A leucine on a strand of the target, a bacterial nucleotidyltransferase, offers a greasy surface among charged neighbours. The third binding loop, CDR3, of a 125-residue nanobody starts out resting on it.

Target sequence: MKKTKNGKEIIKILRQNYKVISNTYGVVSIAVFGSYAKNKQKKRSDIDIFVELKEKYKTFDNFMELKFFLEKIVGRKIDLLIKESIREELKSRIFKEAVYV

Starting nanobody: DVQLVESGGGLVQPGGSLRLSCAASGFTLSTYSVGWFRQAPGKEREFIGAIIKRDGKTYYAVSEKGRFTISRDNSKNTLYLQMNSLRPEDTAVYYCAAGRSRYGFGTSRYEVDYWGQGTLVTVSS

Predicted complex (target, then binder):
């Protein structure tokens, strides 16, 4: 039953849950990148997501709770990244392919 | 030249203890989030725990709670992993890692700036 969803389906799920994502976890912005954003995902592909958080929500515990919540609603492992922590040499590529929710 | 070098791996009997070391050169450990991961044969790399830069606190994966202790000696620029009550399922290559993330370290491979080469721990009778 764990069929691979495409990036558009992932975006739809995130949008449906945006109030919880924003209000409970302090997310300012959320985007899908990587194979799911390029519609090149394989059955075993993790979903690459980056977020920006409000300063008050920048804690390890909140970040981990957000990761678990996102995995629950999309039904697949998520590689969750903090936008401001993305290595400089990767920013151009990641931001170019990113699809914001 | 930046390096993380793990040492202290080896063969240990179930119930035993082992202390791993991770010596850093070319950068100061205390300016990063630093932690330990492991990879068992046929499994994905797994977060064990880390000292998080933003708050200076040590966090552990739930599954390893109580058996493993992470510490750091800044005068030696070295990170440690004390492992107690070892079980056969702890058999893995253990990696230290350093990352720029102030609070989300351990959740993404994109946030690790430096990996060590790993040290093998085998738990077997």
């Amino acid at each position: 039953m764990k069929k691979t969803k495409n990036g558009k389906e992932i975006i739809k799920i995130l949008r449906q849950n945006y109030k919880v994502i924003s209000n409970t976890y302090g997310v300012v912005s959320i985007a899908v990148f990587g194979s799911y954003a390029k519609n090149k995902q394989k059955k075993r592909s993790d979903i690459d997501i980056f977020v920006e958080l409000k300063e008050k929500y920048k804690t390890f515990d909140n970040f981990m709770e957000l990761k678990f919540f996102l995995e629950k609603i999309v039904g697949r492992k998520i590689d969750l990244l903090i936008k401001e922590s993305i290595r400089e040499e990767l920013k151009s590529r990641i931001f170019k392919e990113a699809v914001y929710v | 030249d930046v390096q993380l070098v793990e040492s202290g791996g080896g063969l240990v009997q179930p119930g035993g203890s082992l202390r791993l070391s991770c010596a850093a050169s070319g950068f100061t450990l205390s300016t990063y989030s630093v932690g330990w991961f492991r990879q068992a044969p046929g499994k994905e790399r797994e977060f064990i725990g880390a000292i998080i830069k933003r708050d200076g606190k040590t966090y552990y994966a739930v599954s390893e709670k109580g058996r493993f202790t992470i510490s750091r000696d800044n005068s030696k620029n070295t990170l440690y992993l004390q492992m107690n009550s070892l079980r056969p399922e702890d058999t893995a290559v253990y990696y230290c890692a350093a990352g720029r993330s102030r609070y989300g370290f351990g959740t993404s491979r994109y946030e690790v700036d430096y990996w060590g080469q790993g040290t093998l721990v085998t738990v077997s009778s």

Every structure and outcome here is computed, not measured. Numbering is sequential along each chain, making that leucine target L81, and residues belong to the nanobody unless marked as the target's. Each candidate is built on and compared with the incumbent, the best design so far.

## Candidate 1

In CDR3, R109 forms a salt bridge with target D79, while S101, T107 and V112 only graze the target. What does S101→T/T107→W/R109→Y/V112→W do to affinity?

Prediction: It lowers it sharply, and no reliable binding pose emerges. The bulky tryptophans may not fit, though neither is tested alone. The starting design stays.

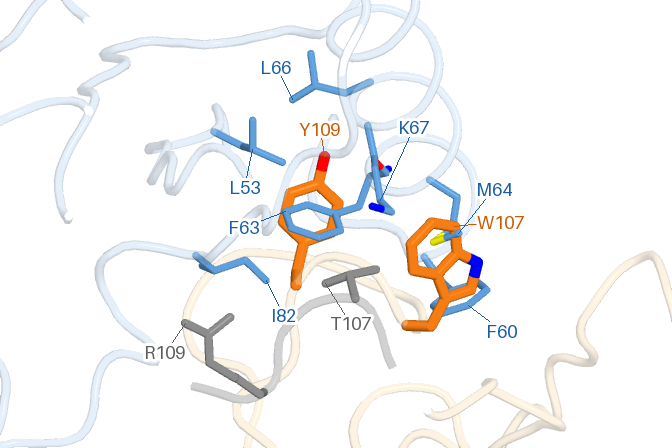
T107→W/R109→Y overlaid on the incumbent's pose near target F60, F63 and I82, with old side chains gray, new ones orange and target residues blue. In every panel, a dashed line is a polar contact in that particular model; the text counts only contacts that most of the models share.

## Candidate 2

Also in CDR3, Y103 brushes target I82 and E84, and Y110 lies against target F33, D48, D79 and L81. Could Y103→W/Y110→H weaken the interaction?

Prediction: Yes, it likely does, and the incumbent stays. The pose is uncertain, but polar histidine may suit target F33 and L81 poorly.

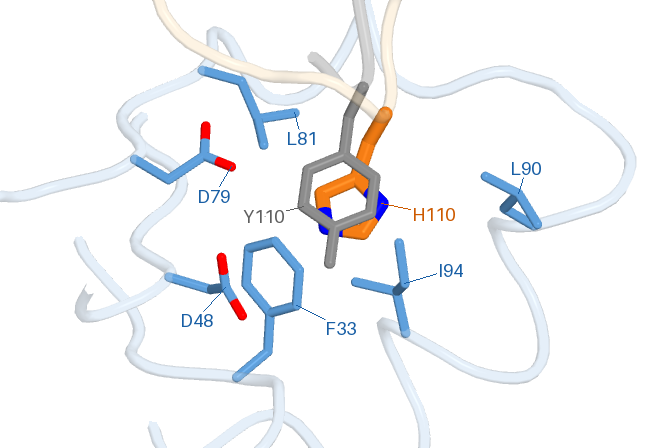
Y110→H beside target F33, D48, D79 and L81.

## Candidate 3

Y59 in CDR2 rests on target F60, while Y103 skims target I82 and E84. Does Y59→E/Y103→Q loosen the nanobody's hold?

Prediction: Yes, greatly, with no convincing complex, so the pair is dropped. A carboxylate is plausibly a poor replacement for a ring lying against phenylalanine.

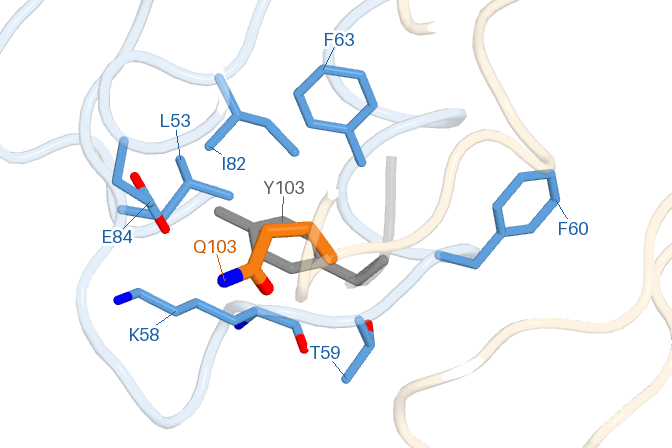
Y103→Q overlaid near target K58, I82 and E84.

## Candidate 4

Y59 meets target F60, Y110 and E111 share target L81, and D113 grazes target R87. How does Y59→E/Y110→F/E111→I/D113→T change affinity?

Prediction: It falls steeply, and nothing is kept. Y59→E is again a suspect, but without a dependable pose the mutations cannot be disentangled.

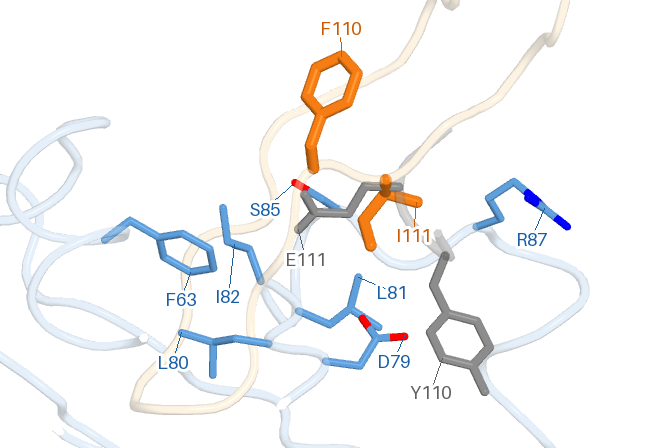
Y110→F/E111→I overlaid near target D79, L81 and S85.

## Candidate 5

R54 in CDR2 pairs with target E55 and lies along target K58, hydrogen-bonding its backbone. R109 pairs with target D79, while Y103 and V112 make glancing contacts. Could R54→K/Y103→E/R109→Q/V112→I weaken the interaction?

Prediction: Unlikely; it should strengthen it, and this becomes the incumbent. E103 forms a salt bridge with target K58 and rests on target E84 and S85, and Q109 hydrogen-bonds target D79. K54 only brushes target K58, as I112 does target R87. The new charge pair may help offset those lost, though no mutation is isolated.

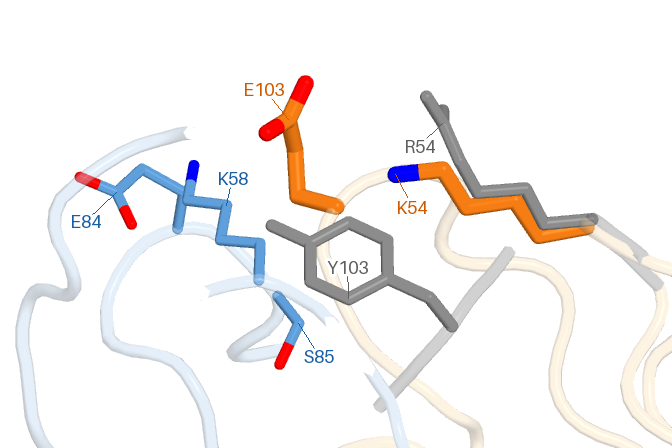
Y103→E/R54→K near target K58, E84 and S85, with the old binder laid onto the new pose.

## Candidate 6

In CDR3, F105 covers target T59, F60 and F63, and E111 touches target L81 and hydrogen-bonds target S85. G104 and I112 make light contact. Does G104→N/F105→Y/E111→I/I112→L reduce the hold?

Prediction: Yes, severely; no trustworthy pose remains, and the incumbent stands. Isoleucine cannot make glutamate's hydrogen bond, and the loop may also need glycine's flexibility.

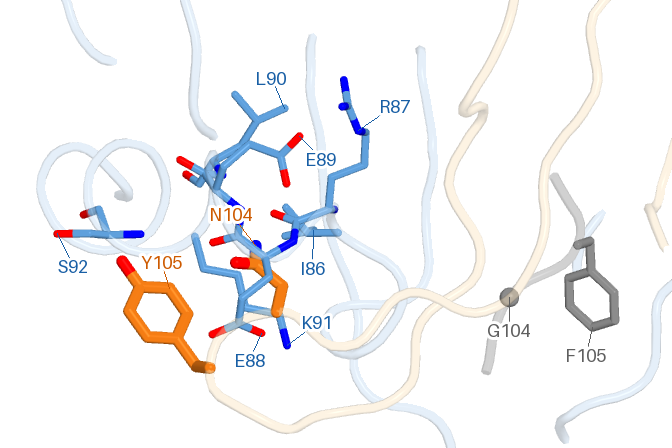
F105→Y/G104→N overlaid on the incumbent's pose, with target I86, R87 and L90.

## Candidate 7

V34 in CDR1 has no lasting target contact. Y110 sits on target F33, D79 and L81, hydrogen-bonds target D48, and bonds backbone to backbone with target R87. What does V34→I/Y110→L do to affinity?

Prediction: It lowers it greatly, leaving no clear pose, and the pair is discarded. Position 34 usually faces a nanobody's core, so extra bulk might shift the loops, but this candidate cannot apportion blame.

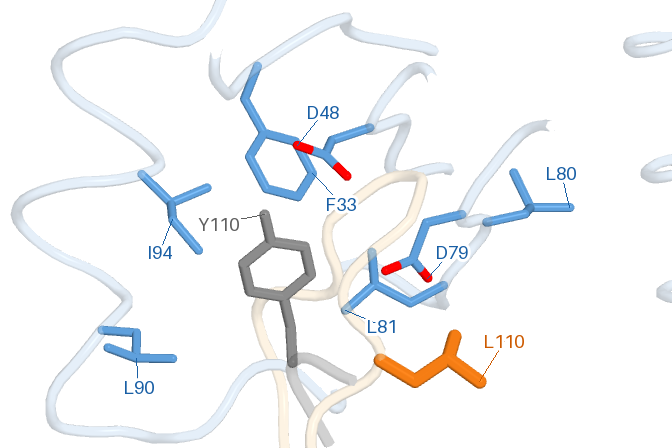
Y110→L overlaid near target F33, D48 and L81.

## Candidate 8

R102 sits in CDR3 without consistently touching the target. Could R102→D weaken the interaction?

Prediction: Unlikely; it should strengthen it, and D102 is carried forward. It makes no stable contact either. Elsewhere, Y110 reaches target L90, while framework E44 and F47 stop pressing on target D46 and F60, respectively. Direct contacts do not explain the gain; negative charge may suit this lysine-rich target, or the loop may settle differently.

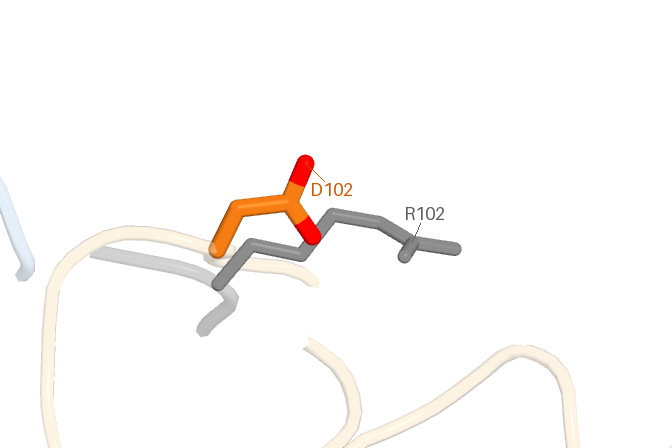
R102→D, with no target residue near enough to draw.

## Candidate 9

T107 skims target F60, F63, D79 and L80. Y110 nestles against target F33, L81, L90 and I94 and hydrogen-bonds target D48. Does T107→D/Y110→V loosen the hold?

Prediction: Yes, by a wide margin, so neither is kept. No firm pose emerges; aspartate may be costly beside aromatic rings, and valine may be too short.

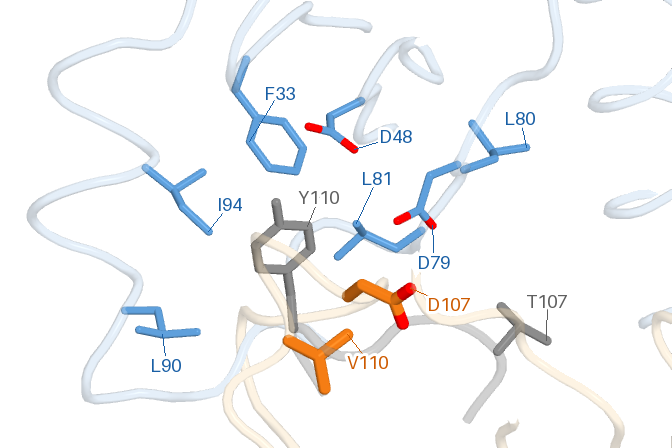
Y110→V/T107→D overlaid near target F33, D79 and L81.

## Candidate 10

E103 pairs with target K58, and D113 just reaches target R87. What happens to affinity with E103→K/D113→W?

Prediction: It drops sharply, with no credible complex, and the incumbent stays. Lysine probably turns attraction to target K58 into repulsion, though the tryptophan may contribute.

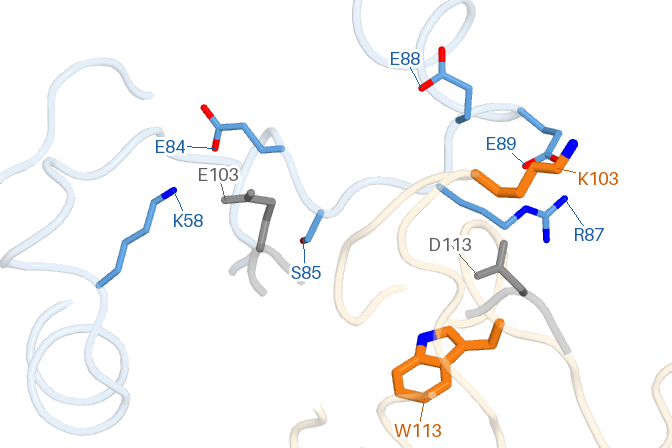
E103→K/D113→W overlaid near target K58, E84 and R87.

## Candidate 11

S108 and Y110 both lean on target L81, with Y110 also covering the surrounding hydrophobic patch. Could S108→F/Y110→V weaken the interaction?

Prediction: Yes, likely a great deal, and both are dropped. The pose is unresolved; phenylalanine may crowd target L81, while valine may again underfill the patch.

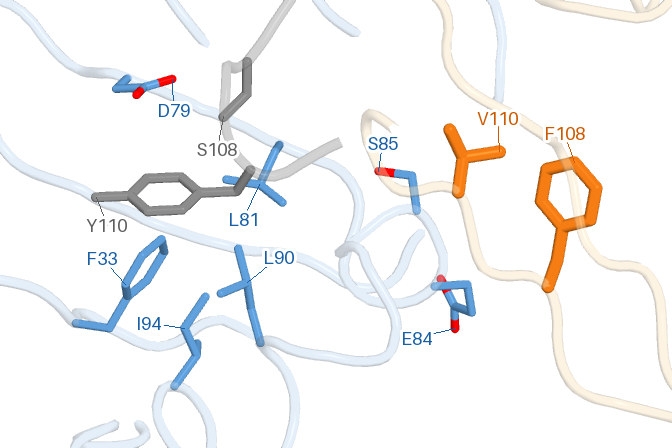
Y110→V/S108→F overlaid near target F33, L81 and L90.

## Candidate 12

S33 in CDR1 makes no persistent contact, while S101 rests against target S85. Does S33→N/S101→A reduce the hold?

Prediction: No, the hold becomes firmer, and both join the incumbent. A101 still meets target S85, and N33 remains off the interface. E103 leaves target S85 and nears the like-charged target E55, and Y110 loses target L90. These contacts do not explain the improvement.

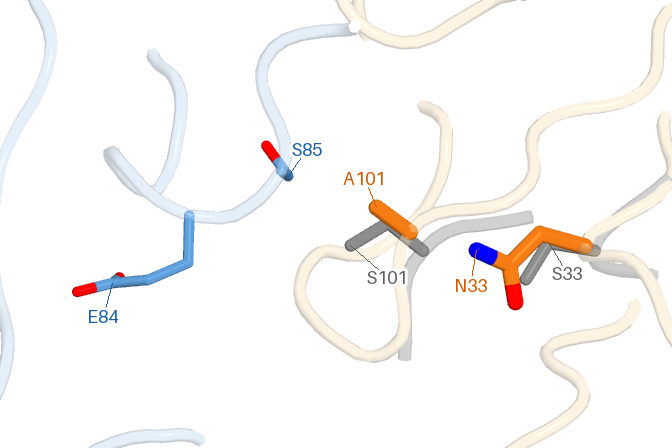
S101→A/S33→N with target E84 and S85.

## Candidate 13

K54 now forms a salt bridge with target E55, and A101 touches target S85. N33 and CDR2's G56 have no regular partner. What does N33→S/K54→R/G56→N/A101→S do to affinity?

Prediction: It lowers it, so the incumbent remains. R54 keeps the bridge but presses against the positive target K58. S101 still touches target S85, E44 gains target S45 and D46, and V62 gains target F68. Charge repulsion, or undoing the previous gain, may account for the loss.

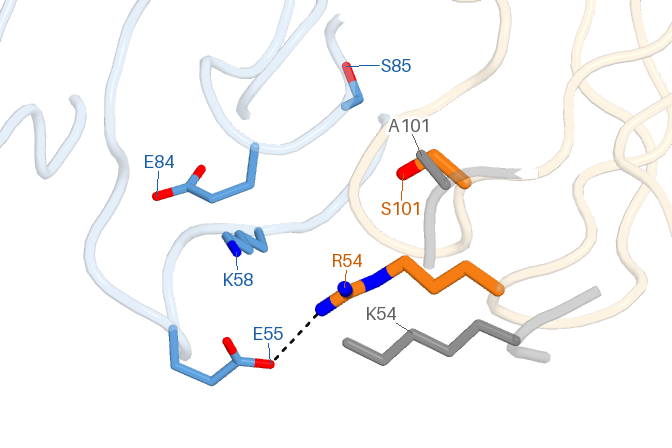
K54→R/A101→S near target E55, K58 and S85.

## Candidate 14

G104 lightly touches target I82 and S85. Could G104→K weaken the interaction?

Prediction: Yes, it likely weakens it greatly, and glycine stays. K104 lies on target S85, and new contacts form with target K77, F60 and D61, but K54 loses its bridge to target E55 and A101 leaves target S85. A long side chain here seems to shift the whole interface unfavorably.

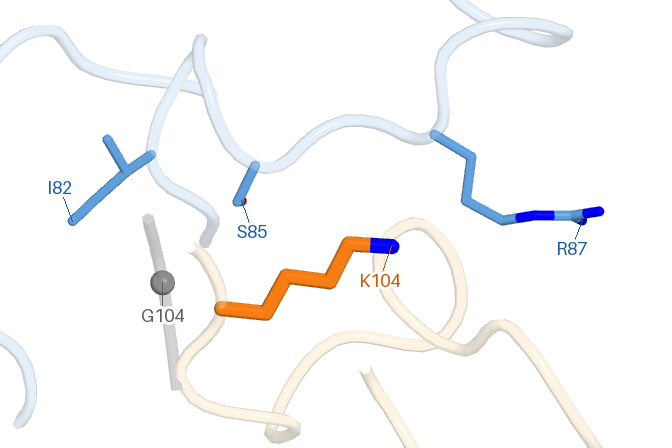
G104→K beside target I82, S85 and R87.

## Candidate 15

G56 has no settled contact. Y110 covers target F33, D79, L81 and I94 and hydrogen-bonds target D48. Does G56→N/Y110→L loosen the hold?

Prediction: No, it tightens it, giving a new incumbent. L110 gives up the bond to target D48 but keeps target F33 and L81 and the backbone bond to target R87. D113 now rests on that arginine, while N56 finds no partner. Leucine apparently supplies enough hydrophobic contact. Both mutations appeared in losing candidates, so their companions or the background probably matter.

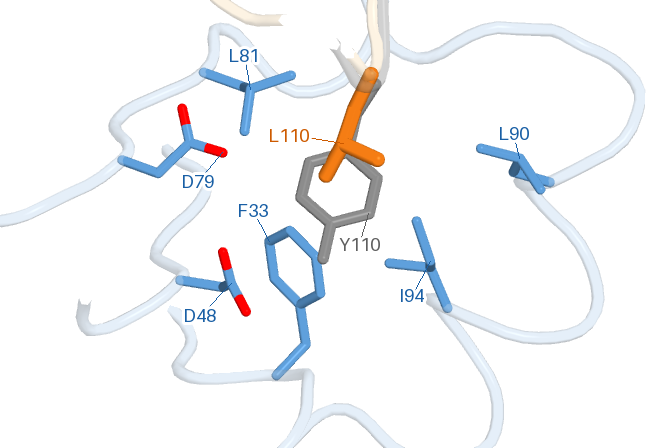
Y110→L among target F33, D48, L81 and I94.

## Candidate 16

F105 lies across target T59, F60 and F63, while E111 meets target L81 and hydrogen-bonds target S85. How does F105→G/E111→T affect affinity?

Prediction: It lowers it drastically, with no reliable pose, and neither is kept. Glycine removes the ring altogether, and threonine may fall short of glutamate's partners.

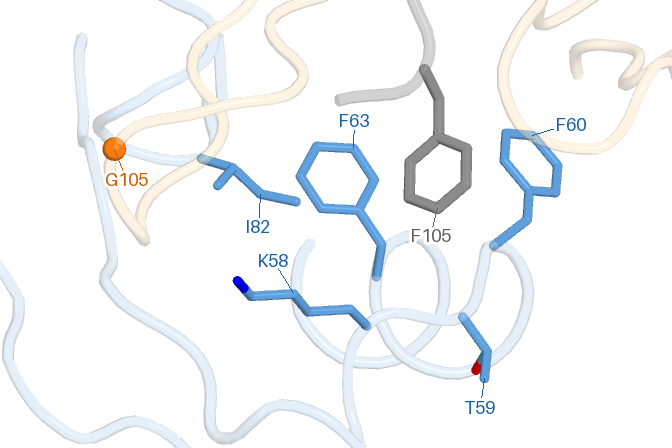
F105→G overlaid near target T59, F60 and F63.

## Candidate 17

K54 and E103 pair with target E55 and K58, respectively. Y59 touches target F60, and I112's backbone hydrogen-bonds target R87. Could K54→R/Y59→V/E103→W/I112→E weaken the interaction?

Prediction: Yes, likely severely, and the incumbent holds. No convincing complex forms, perhaps because E103's charge and Y59's ring disappear together.

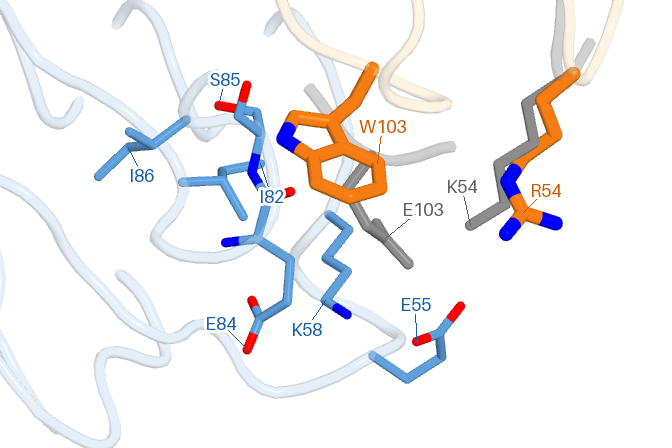
E103→W/K54→R overlaid near target E55, K58 and E84.

## Candidate 18

Y59 rests on target F60 and L110 on target F33 and L81, while L110, I112 and D113 all engage target R87. Does Y59→F/L110→I/I112→L/D113→G reduce the hold?

Prediction: Yes, greatly, and the mutations are discarded. With the pose uncertain, one guess is that isoleucine's branching and glycine's freedom unsettle the stretch facing target R87.

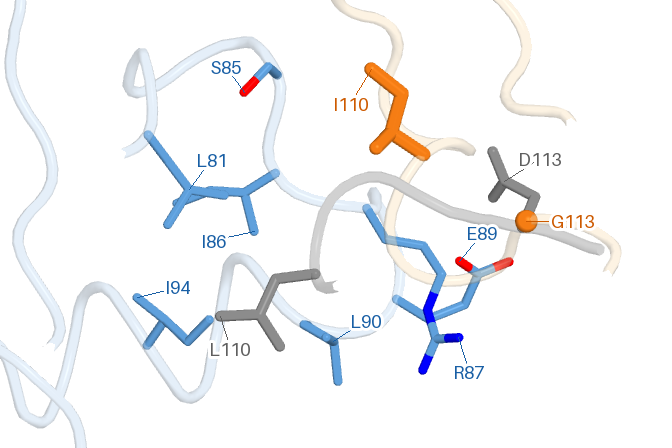
L110→I/D113→G overlaid near target L81, R87 and E89.

## The resulting design

Candidate 15 is the best overall and is predicted to bind far better than the start. It carries S33→N/R54→K/G56→N/S101→A/R102→D/Y103→E/R109→Q/Y110→L/V112→I.

Final sequence: DVQLVESGGGLVQPGGSLRLSCAASGFTLSTYNVGWFRQAPGKEREFIGAIIKKDNKTYYAVSEKGRFTISRDNSKNTLYLQMNSLRPEDTAVYYCAAGRADEGFGTSQLEIDYWGQGTLVTVSS

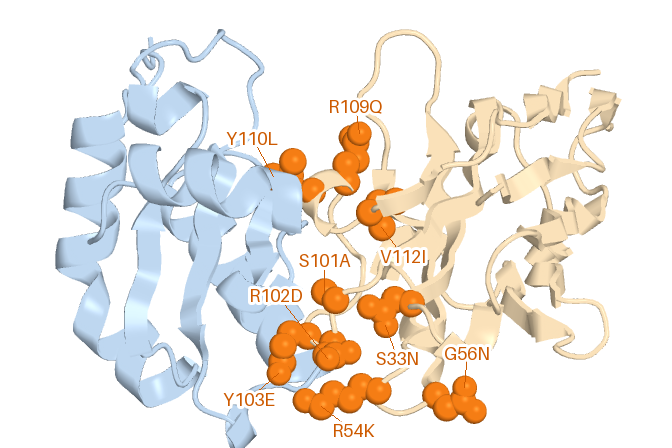
The final complex, with the target pale blue, the nanobody pale orange and side chains that differ from the start as orange spheres.

The predictions favor hydrophobic cover in two places: aromatic Y59 and F105 around target F60, and L110 on target F33 and L81. Tyrosine also serves at 110, whereas histidine, phenylalanine, valine and isoleucine appear there only in losing combinations. Small S108 and longer E111 flank target L81 and hydrogen-bond target D79 and S85, while the backbone at 110 and 112 secures target R87.

Around this core, they favor complementary charges: K54 with target E55, E103 with target K58, and R100 with target E89. The clearest lessons come from the single mutations, which favor aspartate over arginine at 102 and glycine over lysine at 104. More tentatively, because those mutations come in groups, the predictions argue against bulky rings at 107 and 108, positive charge at 103, replacing E111, and removing the rings at 59 and 105.